# Supplementary Note: Serial Swaps in a Nanobody Facing a Gammaproteobacterial S24/S26 Peptidase-Domain Protein

## The starting design and how it sits

The target is a Peptidase S24/S26A/S26B/S26C domain-containing protein from Gammaproteobacteria, and the sequence used here may be one domain of it. The binder is a nanobody of 113 residues. No binding has been measured for this note; every structure and every outcome is computed.

Target sequence: MARQHALWMDVVGGCMAPQLNPGQRVAVINCRFYWPGDIVTFCAWDGQLLVHRMLGYRLKNGHLELVTCADRASKNDVPVRPDQVIGKVVDVNPPSNLLPVSYARRVQAIMRYCQLAWQQTRTRLKI

Starting design: EVQLVESGGGVVQPGGSLRLSCVASRIDIEYRVMAWYRQTPGNQRDWLATIFPDDRTLYADSVKGRFTVSRDNAKNTVYLQMNSLRPEDTALYYCRDQVYGYWGQGTLVTVSS

Structure prediction before any mutation:
Amino acid sequence: MARQHALWMDVVGGCMAPQLNPGQRVAVINCRFYWPGDIVTFCAWDGQLLVHRMLGYRLKNGHLELVTCADRASKNDVPVRPDQVIGKVVDVNPPSNLLPVSYARRVQAIMRYCQLAWQQTRTRLKI
Amino acid sequence: EVQLVESGGGVVQPGGSLRLSCVASRIDIEYRVMAWYRQTPGNQRDWLATIFPDDRTLYADSVKGRFTVSRDNAKNTVYLQMNSLRPEDTALYYCRDQVYGYWGQGTLVTVSS
Repeated sequence: MARQHALWMDVVGGCMAPQLNPGQRVAVINCRFYWPGDIVTFCAWDGQLLVHRMLGYRLKNGHLELVTCADRASKNDVPVRPDQVIGKVVDVNPPSNLLPVSYARRVQAIMRYCQLAWQQTRTRLKI
Repeated sequence: EVQLVESGGGVVQPGGSLRLSCVASRIDIEYRVMAWYRQTPGNQRDWLATIFPDDRTLYADSVKGRFTVSRDNAKNTVYLQMNSLRPEDTALYYCRDQVYGYWGQGTLVTVSS
């Protein structure tokens, strides 16, 4: 498997600004599992490529799905299946503060995951 | 500068098969995320399939099991094998470089008796 070479891709959206800006390139590596705080590149169901923060996994119908979110967004993405994921960002050019992913960023991702899960629970209880 | 040229479209009866080709120039598809879309009159382009540089593939539910995306890096060509074609598959089919947003001109597929 040629996954030992990182795949370089252009950044095309501003959702991760100022940490990732249009015109930068990211290097990604496919992994079996991703951790909260990782930055993942995935193919959305309209074919668009997105670079968003991994927050955590959820279980749906016996399958794990990724919960992701742009750093600037107030809502999480539609859940992401593992086969949609190209890989996690391991390098950025020109360099960015996104890497290495700090412990604080990983804690923030976990807290964001819990906040979003709490909001979904409140919504379902009211209807 | 970058050109994607689709070919292989035509008229086919329901249940038939076609293989579309997308020849790229001035990019090396080996390192690109490539995709197929289609468009019917009056509608937006619908995503169909994506092939990653490591040859993983992803399909829209509407075509999963019937369409297969592949590539030949030596020919710098992406393929879409379409089997079990239906009248609703009639559309203009486009190849796209998903990172840089380049589109081809499209190749017409008509499925009718």

Numbering runs sequentially along each chain, so the nanobody numbers do not follow an antibody scheme.

In the starting model, the nanobody's CDR2 does much of the work. F52 lies against target residues C43 and I86, T50 also meets C43, and P53 covers L7. L58 reaches C43, W45, D83 and Q84, while R56 rests on N30 and its side chain hydrogen-bonds to the backbone of V85 and I86. From the framework, W47 sits over W45, D46 and G47, and K64 lies near R81, a pairing of like charges. V33 in CDR1 touches L49. In CDR3, the Q98 side chain hydrogen-bonds to the backbone of G47 and leans on L49, V99 meets M9, and Y100 contacts D10 and hydrogen-bonds to R25.

Each design below is built on the current lead, which at first is the starting design.

## V33M + P53V + V99Y

These swaps span all three CDRs. In the current lead, V33 rests on target L49, P53 on L7 and V99 on M9.

Record for V33M + P53V + V99Y. Predicted outcome: a large loss of affinity. The starting design remains the lead. The model no longer settles on a reliable placement, so no new contacts can be read. One plausible reason is bulk: methionine and tyrosine are both larger than the valines they replace.

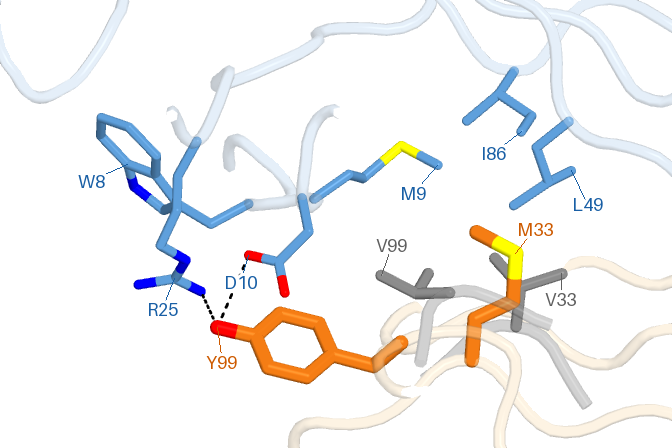
Close-up of V33M and V99Y near target residues W8, M9, D10, R25, L49 and I86, with old side chains gray, new ones orange and the target's residues blue. Dashes in these pictures mark polar contacts in a single prediction; the description keeps to bonds found in a majority of the models.

## T50M + L58E

Both swaps fall in CDR2. T50 touches target C43, and L58 spreads over C43, W45, D83 and Q84.

Set against the current lead, the T50M + L58E design is predicted to be far inferior in binding, and it is not carried forward. Its binding pose is too uncertain to interpret. A likely contributor is charge, since E58 would bring a negative side chain toward the target's own acidic D83.

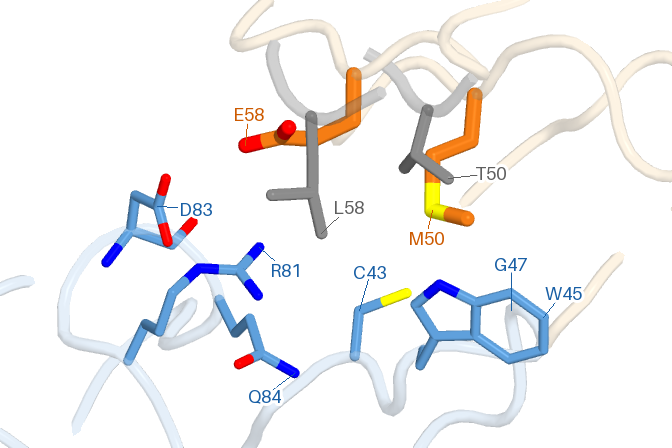
Close-up of T50M and L58E near target residues C43, W45, G47, R81, D83 and Q84.

## Y31T + Y100F

Y31 in CDR1 only grazes target L7. Y100 in CDR3 sits against D10 and hydrogen-bonds to R25.

If Y31T + Y100F were made, binding to the target would probably be close to untouched, and the lead is not replaced. T31 still grazes L7. F100 keeps its place against D10 but, lacking the hydroxyl, loses the hydrogen bond to R25. That bond may therefore contribute little here, although an offsetting effect of Y31T cannot be excluded.

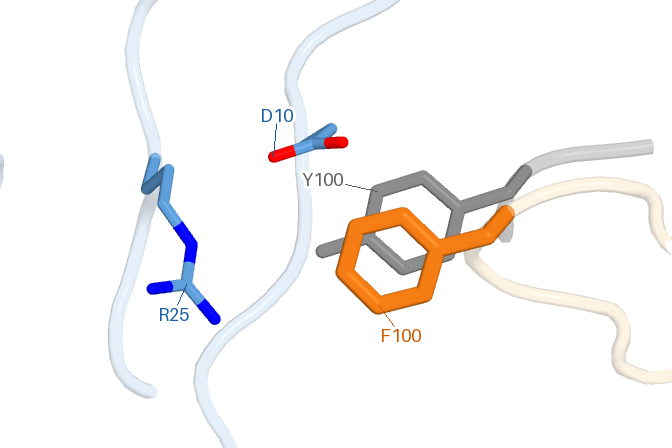
Close-up of Y100F beside target residues D10 and R25.

## R56T + Y100R

R56 rests on target N30 and hydrogen-bonds through its side chain to the backbone of V85 and I86. Y100 again starts from its contacts with D10 and R25.

For binding to the target, R56T + Y100R is predicted to be severely harmful, and the lead stands. The modelled interface is lost as a dependable arrangement. Threonine is much shorter than arginine and carries no charge, so it probably cannot replace R56's reach, but the share owed to Y100R is unknown.

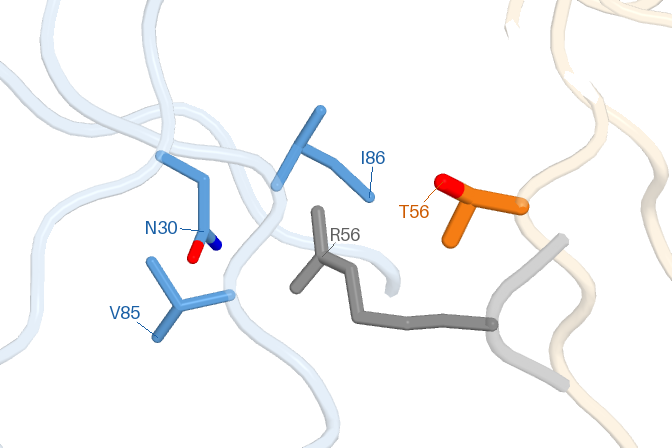
Close-up of R56T near target residues N30, V85 and I86.

## F52Q + Y59F + Q98T

F52 lies against target C43 and I86, Y59 brushes W45, and Q98 hydrogen-bonds to the backbone of G47 while leaning on L49.

The F52Q + Y59F + Q98T design — not kept; it is predicted to bind the target far worse. Q52 holds I86 but gives up C43, and T98 holds L49 without the hydrogen bond to G47. F59 brushes W45 just as tyrosine did. Polar glutamine is probably a poorer partner than phenylalanine for this largely nonpolar contact.

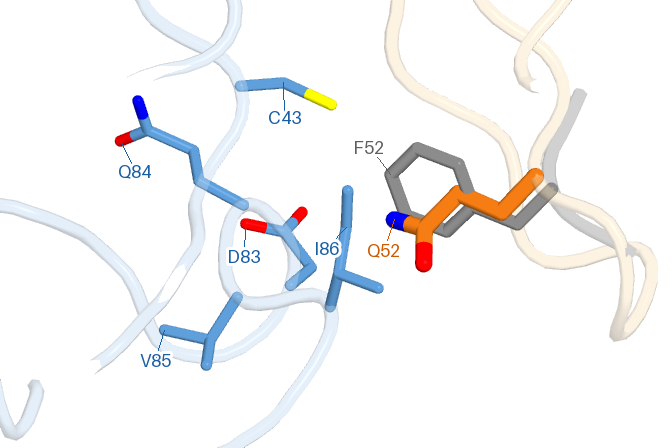
Close-up of F52Q near target residues C43, D83, Q84, V85 and I86.

## R32Y + F52M

R32 in CDR1 has no steady contact with the target. F52 is again the residue resting on C43 and I86.

The R32Y + F52M design is predicted to be a weaker binder than the current lead, which is retained. Y32 finds no steady partner either. M52 stays on I86 but leaves C43, and a new hydrogen bond from Y100 to target D10 does not rescue the prediction. Methionine is nonpolar but lacks an aromatic ring, which may explain the thinner contact.

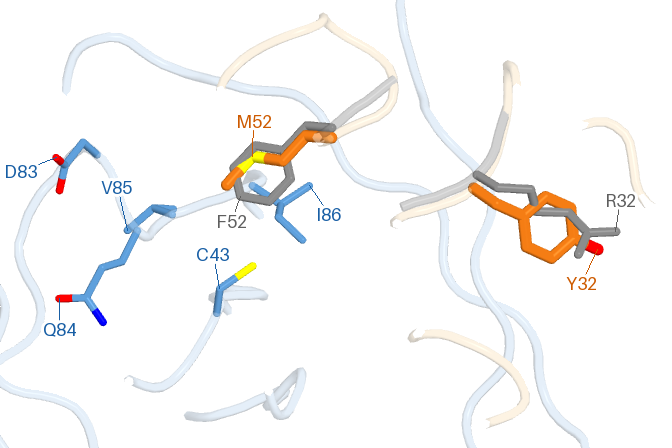
Close-up of R32Y and F52M near target residues C43, D83, Q84, V85 and I86.

## D54N + Y59L

Both CDR2 residues sit at the margin of the interface: D54 grazes target N30, and Y59 grazes W45.

Record for D54N + Y59L. Predicted outcome: loss of affinity, with the lead unchanged. Neither new side chain keeps a steady contact. Losses also appear elsewhere, as W47 leaves W45, F52 leaves C43, and Y100 loses its hydrogen bond to R25. These losses fit the weaker prediction, but which swap causes them is unresolved.

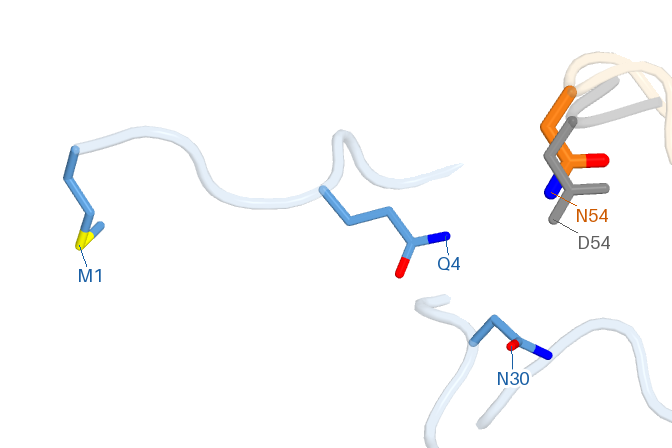
Close-up of D54N near target residues M1, Q4 and N30.

## Y31V + P53M + R56K

Y31 grazes target L7, P53 covers the same leucine, and R56 combines its contact with N30 and its hydrogen bonds to the backbone of V85 and I86.

Set against the current lead, the Y31V + P53M + R56K design is predicted to be inferior, and it is set aside. V31 has no steady contact. M53 keeps L7 and adds M9, so contact at that position actually grows. K56 retains only the hydrogen bond to V85. Lysine preserves the positive charge, but probably offers fewer hydrogen-bonding options than arginine.

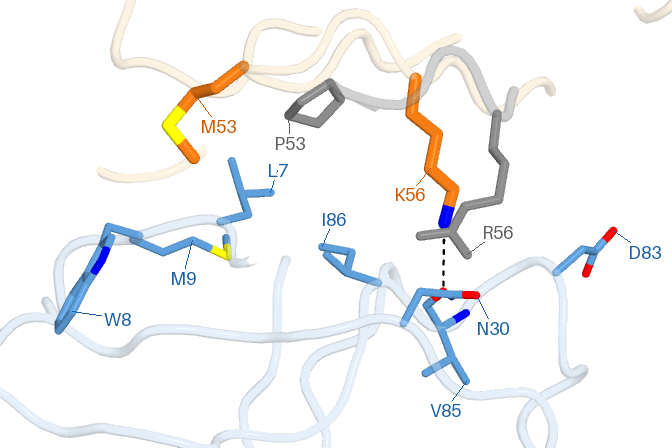
Close-up of P53M and R56K near target residues L7, W8, M9, N30, D83, V85 and I86.

## R32N + V99N + Y100F

R32 has no steady target contact. V99 rests on target M9, and Y100 pairs its contact with D10 with a hydrogen bond to R25.

If R32N + V99N + Y100F were made, binding to the target would probably be improved, and this design becomes the current lead. N99 stays on M9, its side chain hydrogen-bonds to the backbone of W8, and its backbone pairs with that of D10. F100 now lies against W8, M9 and R25. Y31 gains H5, V33 trades L49 for I86, R56 trades its I86 hydrogen bond for one to D83, and K64 moves out of R81's way. N32 touches nothing steadily.

Asparagine can form a side-chain hydrogen bond that valine cannot, which is a likely part of the gain. The three swaps arrive together, however, so the credit stays shared.

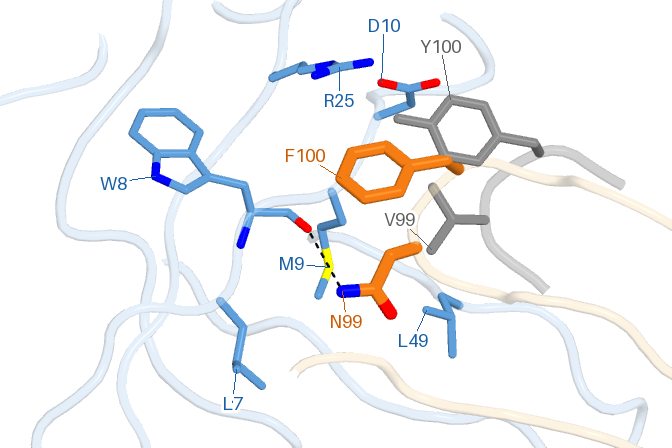
Close-up of V99N and Y100F near target residues L7, W8, M9, D10, R25 and L49.

## R56S + Q98I + F100I

In the new lead, the R56 side chain hydrogen-bonds to the backbone of target P82, D83 and V85. Q98 does the same with G47 and touches L49, while F100 covers W8, M9 and R25.

For binding to the target, R56S + Q98I + F100I is predicted to be severely harmful, so the lead is kept. The model cannot place the binder dependably. Isoleucine has no side-chain group to replace Q98's hydrogen bond, a probable part of the loss.

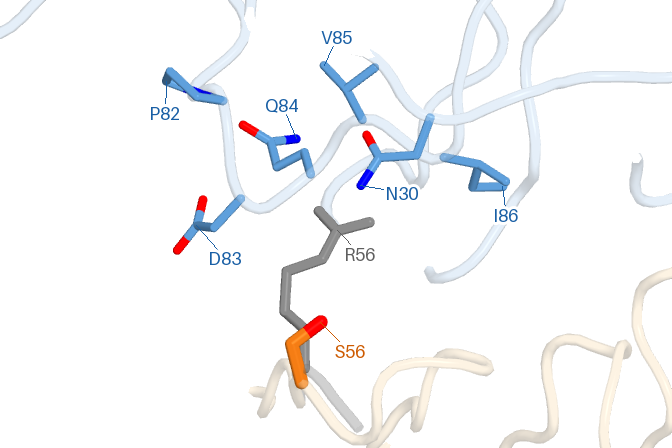
Close-up of R56S, with the variant laid onto the earlier design's pose, near target residues N30, P82, D83, Q84, V85 and I86.

## F52Y + Y59I + N99Y

F52 now touches target C43, Q84 and I86. Y59 brushes W45, and N99 holds its contact with M9 and its hydrogen bonds to W8 and D10.

The F52Y + Y59I + N99Y design — not kept; it is predicted to bind the target far worse. No trustworthy set of contacts remains. Tyrosine is much larger than asparagine and may crowd position 99, though F52Y and Y59I could also contribute.

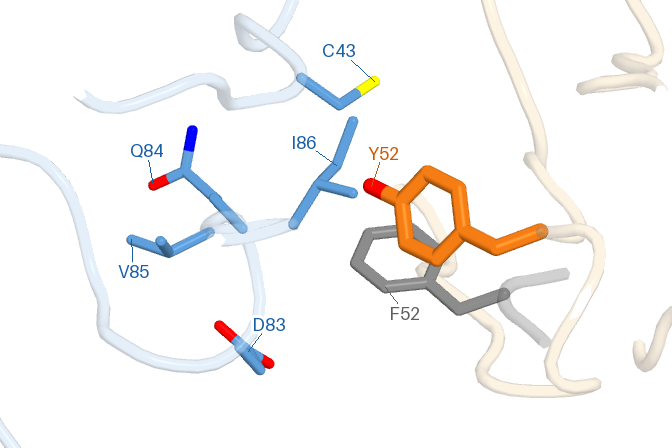
Close-up of F52Y near target residues C43, D83, Q84, V85 and I86.

## V33I + N99V + F100Y

V33 rests on target I86, N99 engages W8, M9 and D10, and F100 covers W8, M9 and R25. Two of these swaps restore the starting residues at 99 and 100.

The V33I + N99V + F100Y design is predicted to be a much weaker binder than the current lead, which stays in place. I33 keeps I86 and adds L7, yet V99 merely skims W8, M9 and D10, and Y100 retains only a hydrogen bond to R25. Y31 loses H5, T50 loses C43, F52 loses Q84, and K64 is again close to R81. The absence of asparagine's polar side chain is a likely factor.

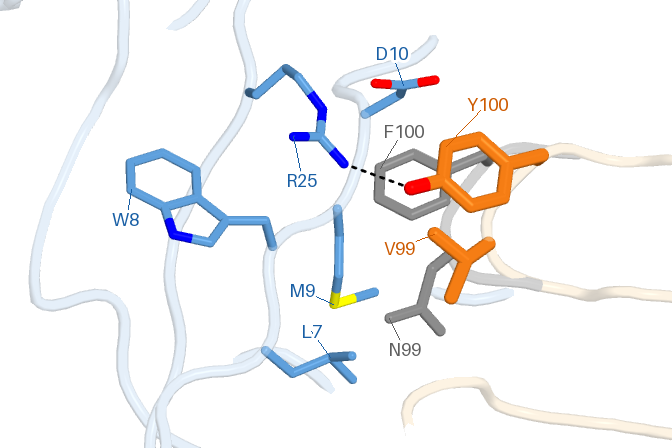
Close-up of N99V and F100Y near target residues L7, W8, M9, D10 and R25.

## F52L + N99R + F100A

The three residues replaced are F52, on target C43, Q84 and I86; N99, with its hydrogen bonds to W8 and D10; and F100, on W8, M9 and R25.

Record for F52L + N99R + F100A. Predicted outcome: a large loss of affinity, with no change of lead. The whole pose shifts. R99 forms a salt bridge with D10, and L52 touches L7 and I86, but A100 reaches nothing steadily. V33 returns from I86 to L49, W47 exchanges W45 for C43, Y37 hydrogen-bonds to the backbone of D46, and Y31 drops H5. Alanine is probably too small to replace phenylalanine's contacts.

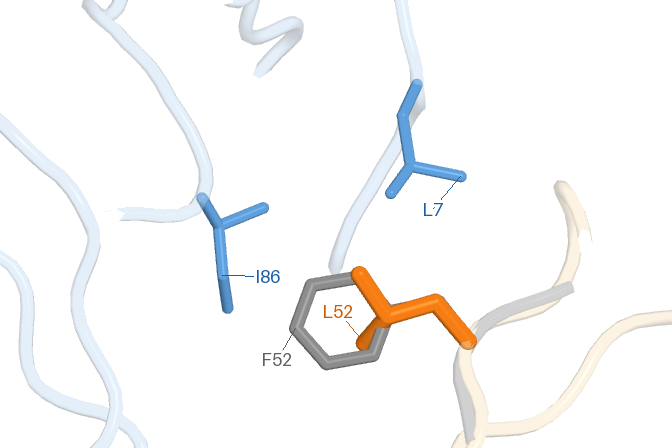
Close-up of F52L, with the old binder laid onto the new pose, near target residues L7 and I86.

## Y31N + F52S + Y59M

Y31 rests on target H5, F52 on C43, Q84 and I86, and Y59 brushes W45.

Set against the current lead, the Y31N + F52S + Y59M design is predicted to be far inferior, and the lead carries on. N31 only grazes L7, S52 only grazes I86, and M59 has no steady partner. L58 also lets go of D83. Serine is small and polar, so it likely leaves much of F52's contact unfilled.

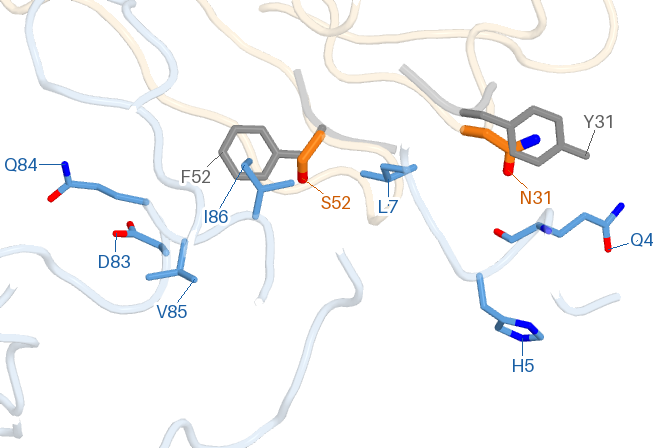
Close-up of Y31N and F52S near target residues Q4, H5, L7, D83, Q84, V85 and I86.

## F52M + F100Y

F52 spans target C43, Q84 and I86, while F100 covers W8, M9 and R25.

If F52M + F100Y were made, binding to the target would probably be compromised, and the lead is unchanged. M52 keeps only I86. Y100 touches D10 and R25 and regains a hydrogen bond to R25, but leaves W8 and M9. R56 trades its D83 hydrogen bond for one to I86, and L58 loses W45. The new polar contact probably does not repay the lost nonpolar ones.

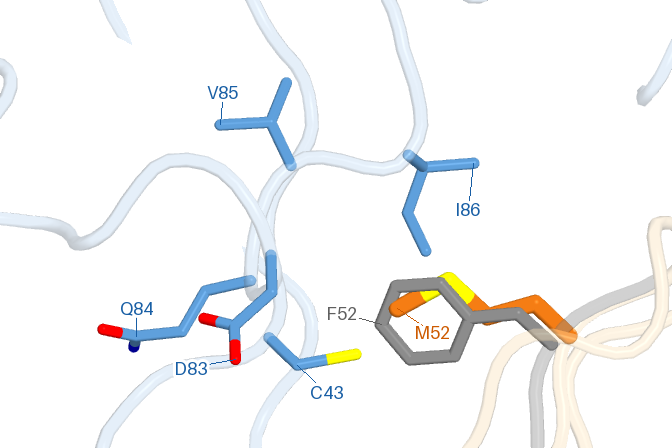
Close-up of F52M near target residues C43, D83, Q84, V85 and I86.

## Y31L + F52E

Y31 starts against target H5, and F52 against C43, Q84 and I86.

For binding to the target, Y31L + F52E is predicted to be severely harmful, and the lead holds. The placement is too unsure to yield contacts. Glutamate probably suits this spot badly, because it puts a negative charge where a nonpolar ring had rested.

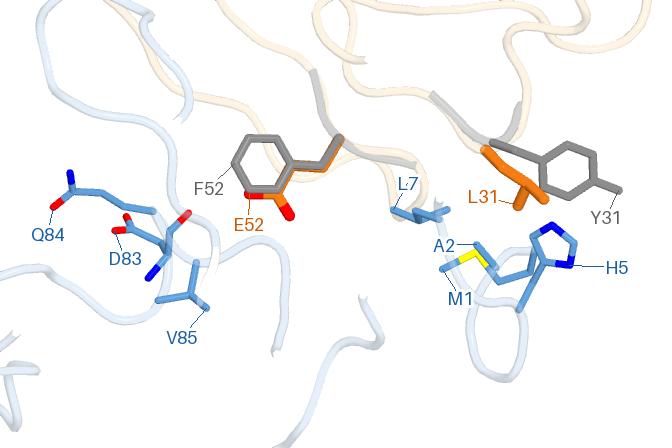
Close-up of Y31L and F52E, with the variant laid onto the earlier design's pose, near target residues M1, A2, H5, L7, D83, Q84 and V85.

## P53L + N99E + F100M

P53 covers target L7, N99 bonds with W8 and D10 and touches M9, and F100 lies on W8, M9 and R25.

The P53L + N99E + F100M design — not kept; it is predicted to bind the target far worse. L53 keeps L7, so the visible damage lies in CDR3. E99 faces the like charge of D10, a probable source of repulsion, and M100 only skims D10. V33 returns from I86 to L49, Y31 loses H5, and R56 gains N30 but loses its D83 hydrogen bond. Y37 gains a hydrogen bond to the backbone of D46.

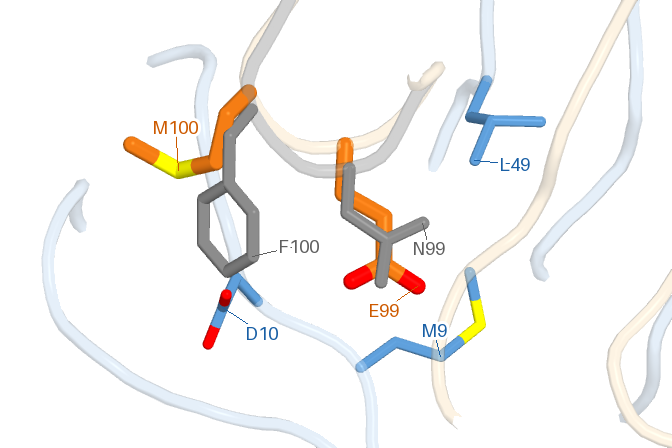
Close-up of N99E and F100M, with the old binder laid onto the new pose, near target residues M9, D10 and L49.

## V33I + D54Q + R56S

V33 rests on target I86, D54 grazes M1 and N30, and R56 hydrogen-bonds to the backbone of P82, D83 and V85.

The V33I + D54Q + R56S design is predicted to be a weaker binder than the current lead, which is retained. I33 keeps I86, and Q54 grazes Q4 instead. S56 has no steady contact, while F52 loses Q84 and L58 loses D83. Serine is probably too short to stand in for arginine.

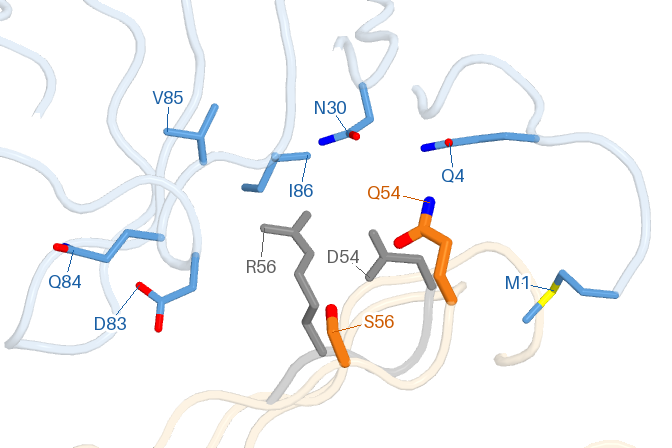
Close-up of D54Q and R56S near target residues M1, Q4, N30, D83, Q84, V85 and I86.

## E30R + N32R

Both residues lie in CDR1, and neither has a steady target contact in the current lead. The second swap restores the starting arginine at position 32.

Record for E30R + N32R. Predicted outcome: gain of affinity, and this design becomes the current lead. R30 and R32 still make no steady contact with the target. The one recorded change is at F100, which adds D10 to its contacts. That is too little to explain the gain, and the two swaps cannot be separated.

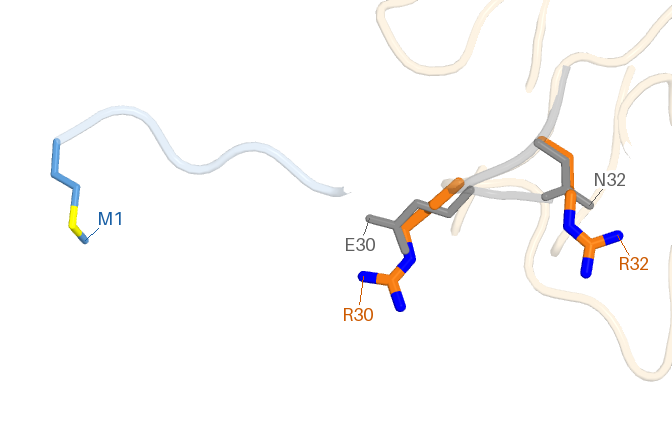
Close-up of E30R and N32R near target residue M1.

## The overall best design

The last lead, carrying E30R, is the best overall, and it is predicted to bind far better than the starting design. It differs from that design at only three positions: E30R, V99N and Y100F.

Final design: EVQLVESGGGVVQPGGSLRLSCVASRIDIRYRVMAWYRQTPGNQRDWLATIFPDDRTLYADSVKGRFTVSRDNAKNTVYLQMNSLRPEDTALYYCRDQNFGYWGQGTLVTVSS

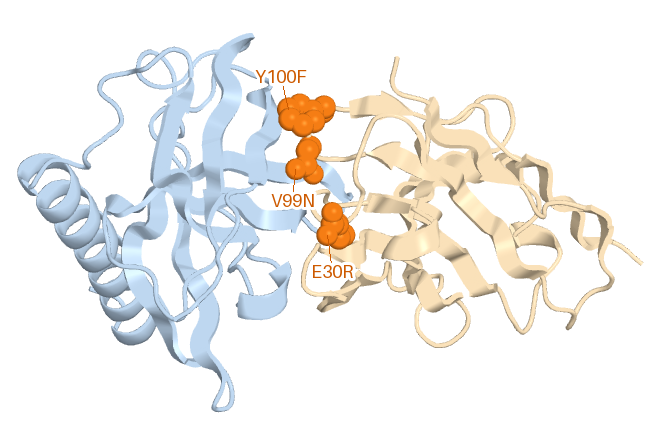
The whole final complex, with the target pale blue, the binder pale orange and the side chains that differ from the start shown as orange spheres.

## What this target wants from a binder

The predictions favor a broad, mostly nonpolar CDR2 surface beside a CDR3 that combines hydrogen bonding with an aromatic ring. Almost every swap was tried in company, so these lessons describe patterns rather than isolated effects.

At position 52, they favor phenylalanine against target C43, Q84 and I86. Every design that replaces it, whether with a polar, acidic, aliphatic or tyrosine side chain, falls behind its lead. At 56, they favor arginine, whose side chain bonds to the target backbone around P82 to I86; threonine, serine and even lysine all appear in weaker designs. L58 and T50 are best left alone on the evidence of one shared failure, and P53 also has no successful replacement.

In CDR3, asparagine at 99 suits the stretch from W8 to D10, while valine, tyrosine, arginine and glutamate there accompany losses. Phenylalanine at 100 fits beside it. Tyrosine is tolerable in the starting design, but small, aliphatic or charged replacements do poorly. Q98 merits keeping for its bond to G47.

In CDR1, valine at 33 is favored over larger methionine or isoleucine. Tyrosine at 31 looks useful once it meets H5, although threonine cost little in the earlier pose. Arginines at 30 and 32 accompany the last gain for reasons the contacts do not show.

What to avoid is clearest for acidic side chains facing the target: glutamate at 52, 58 or 99 appears only in designs predicted to be far weaker. Extra contacts alone are also a poor guide, since a new salt bridge to D10 did not save the design that carried it.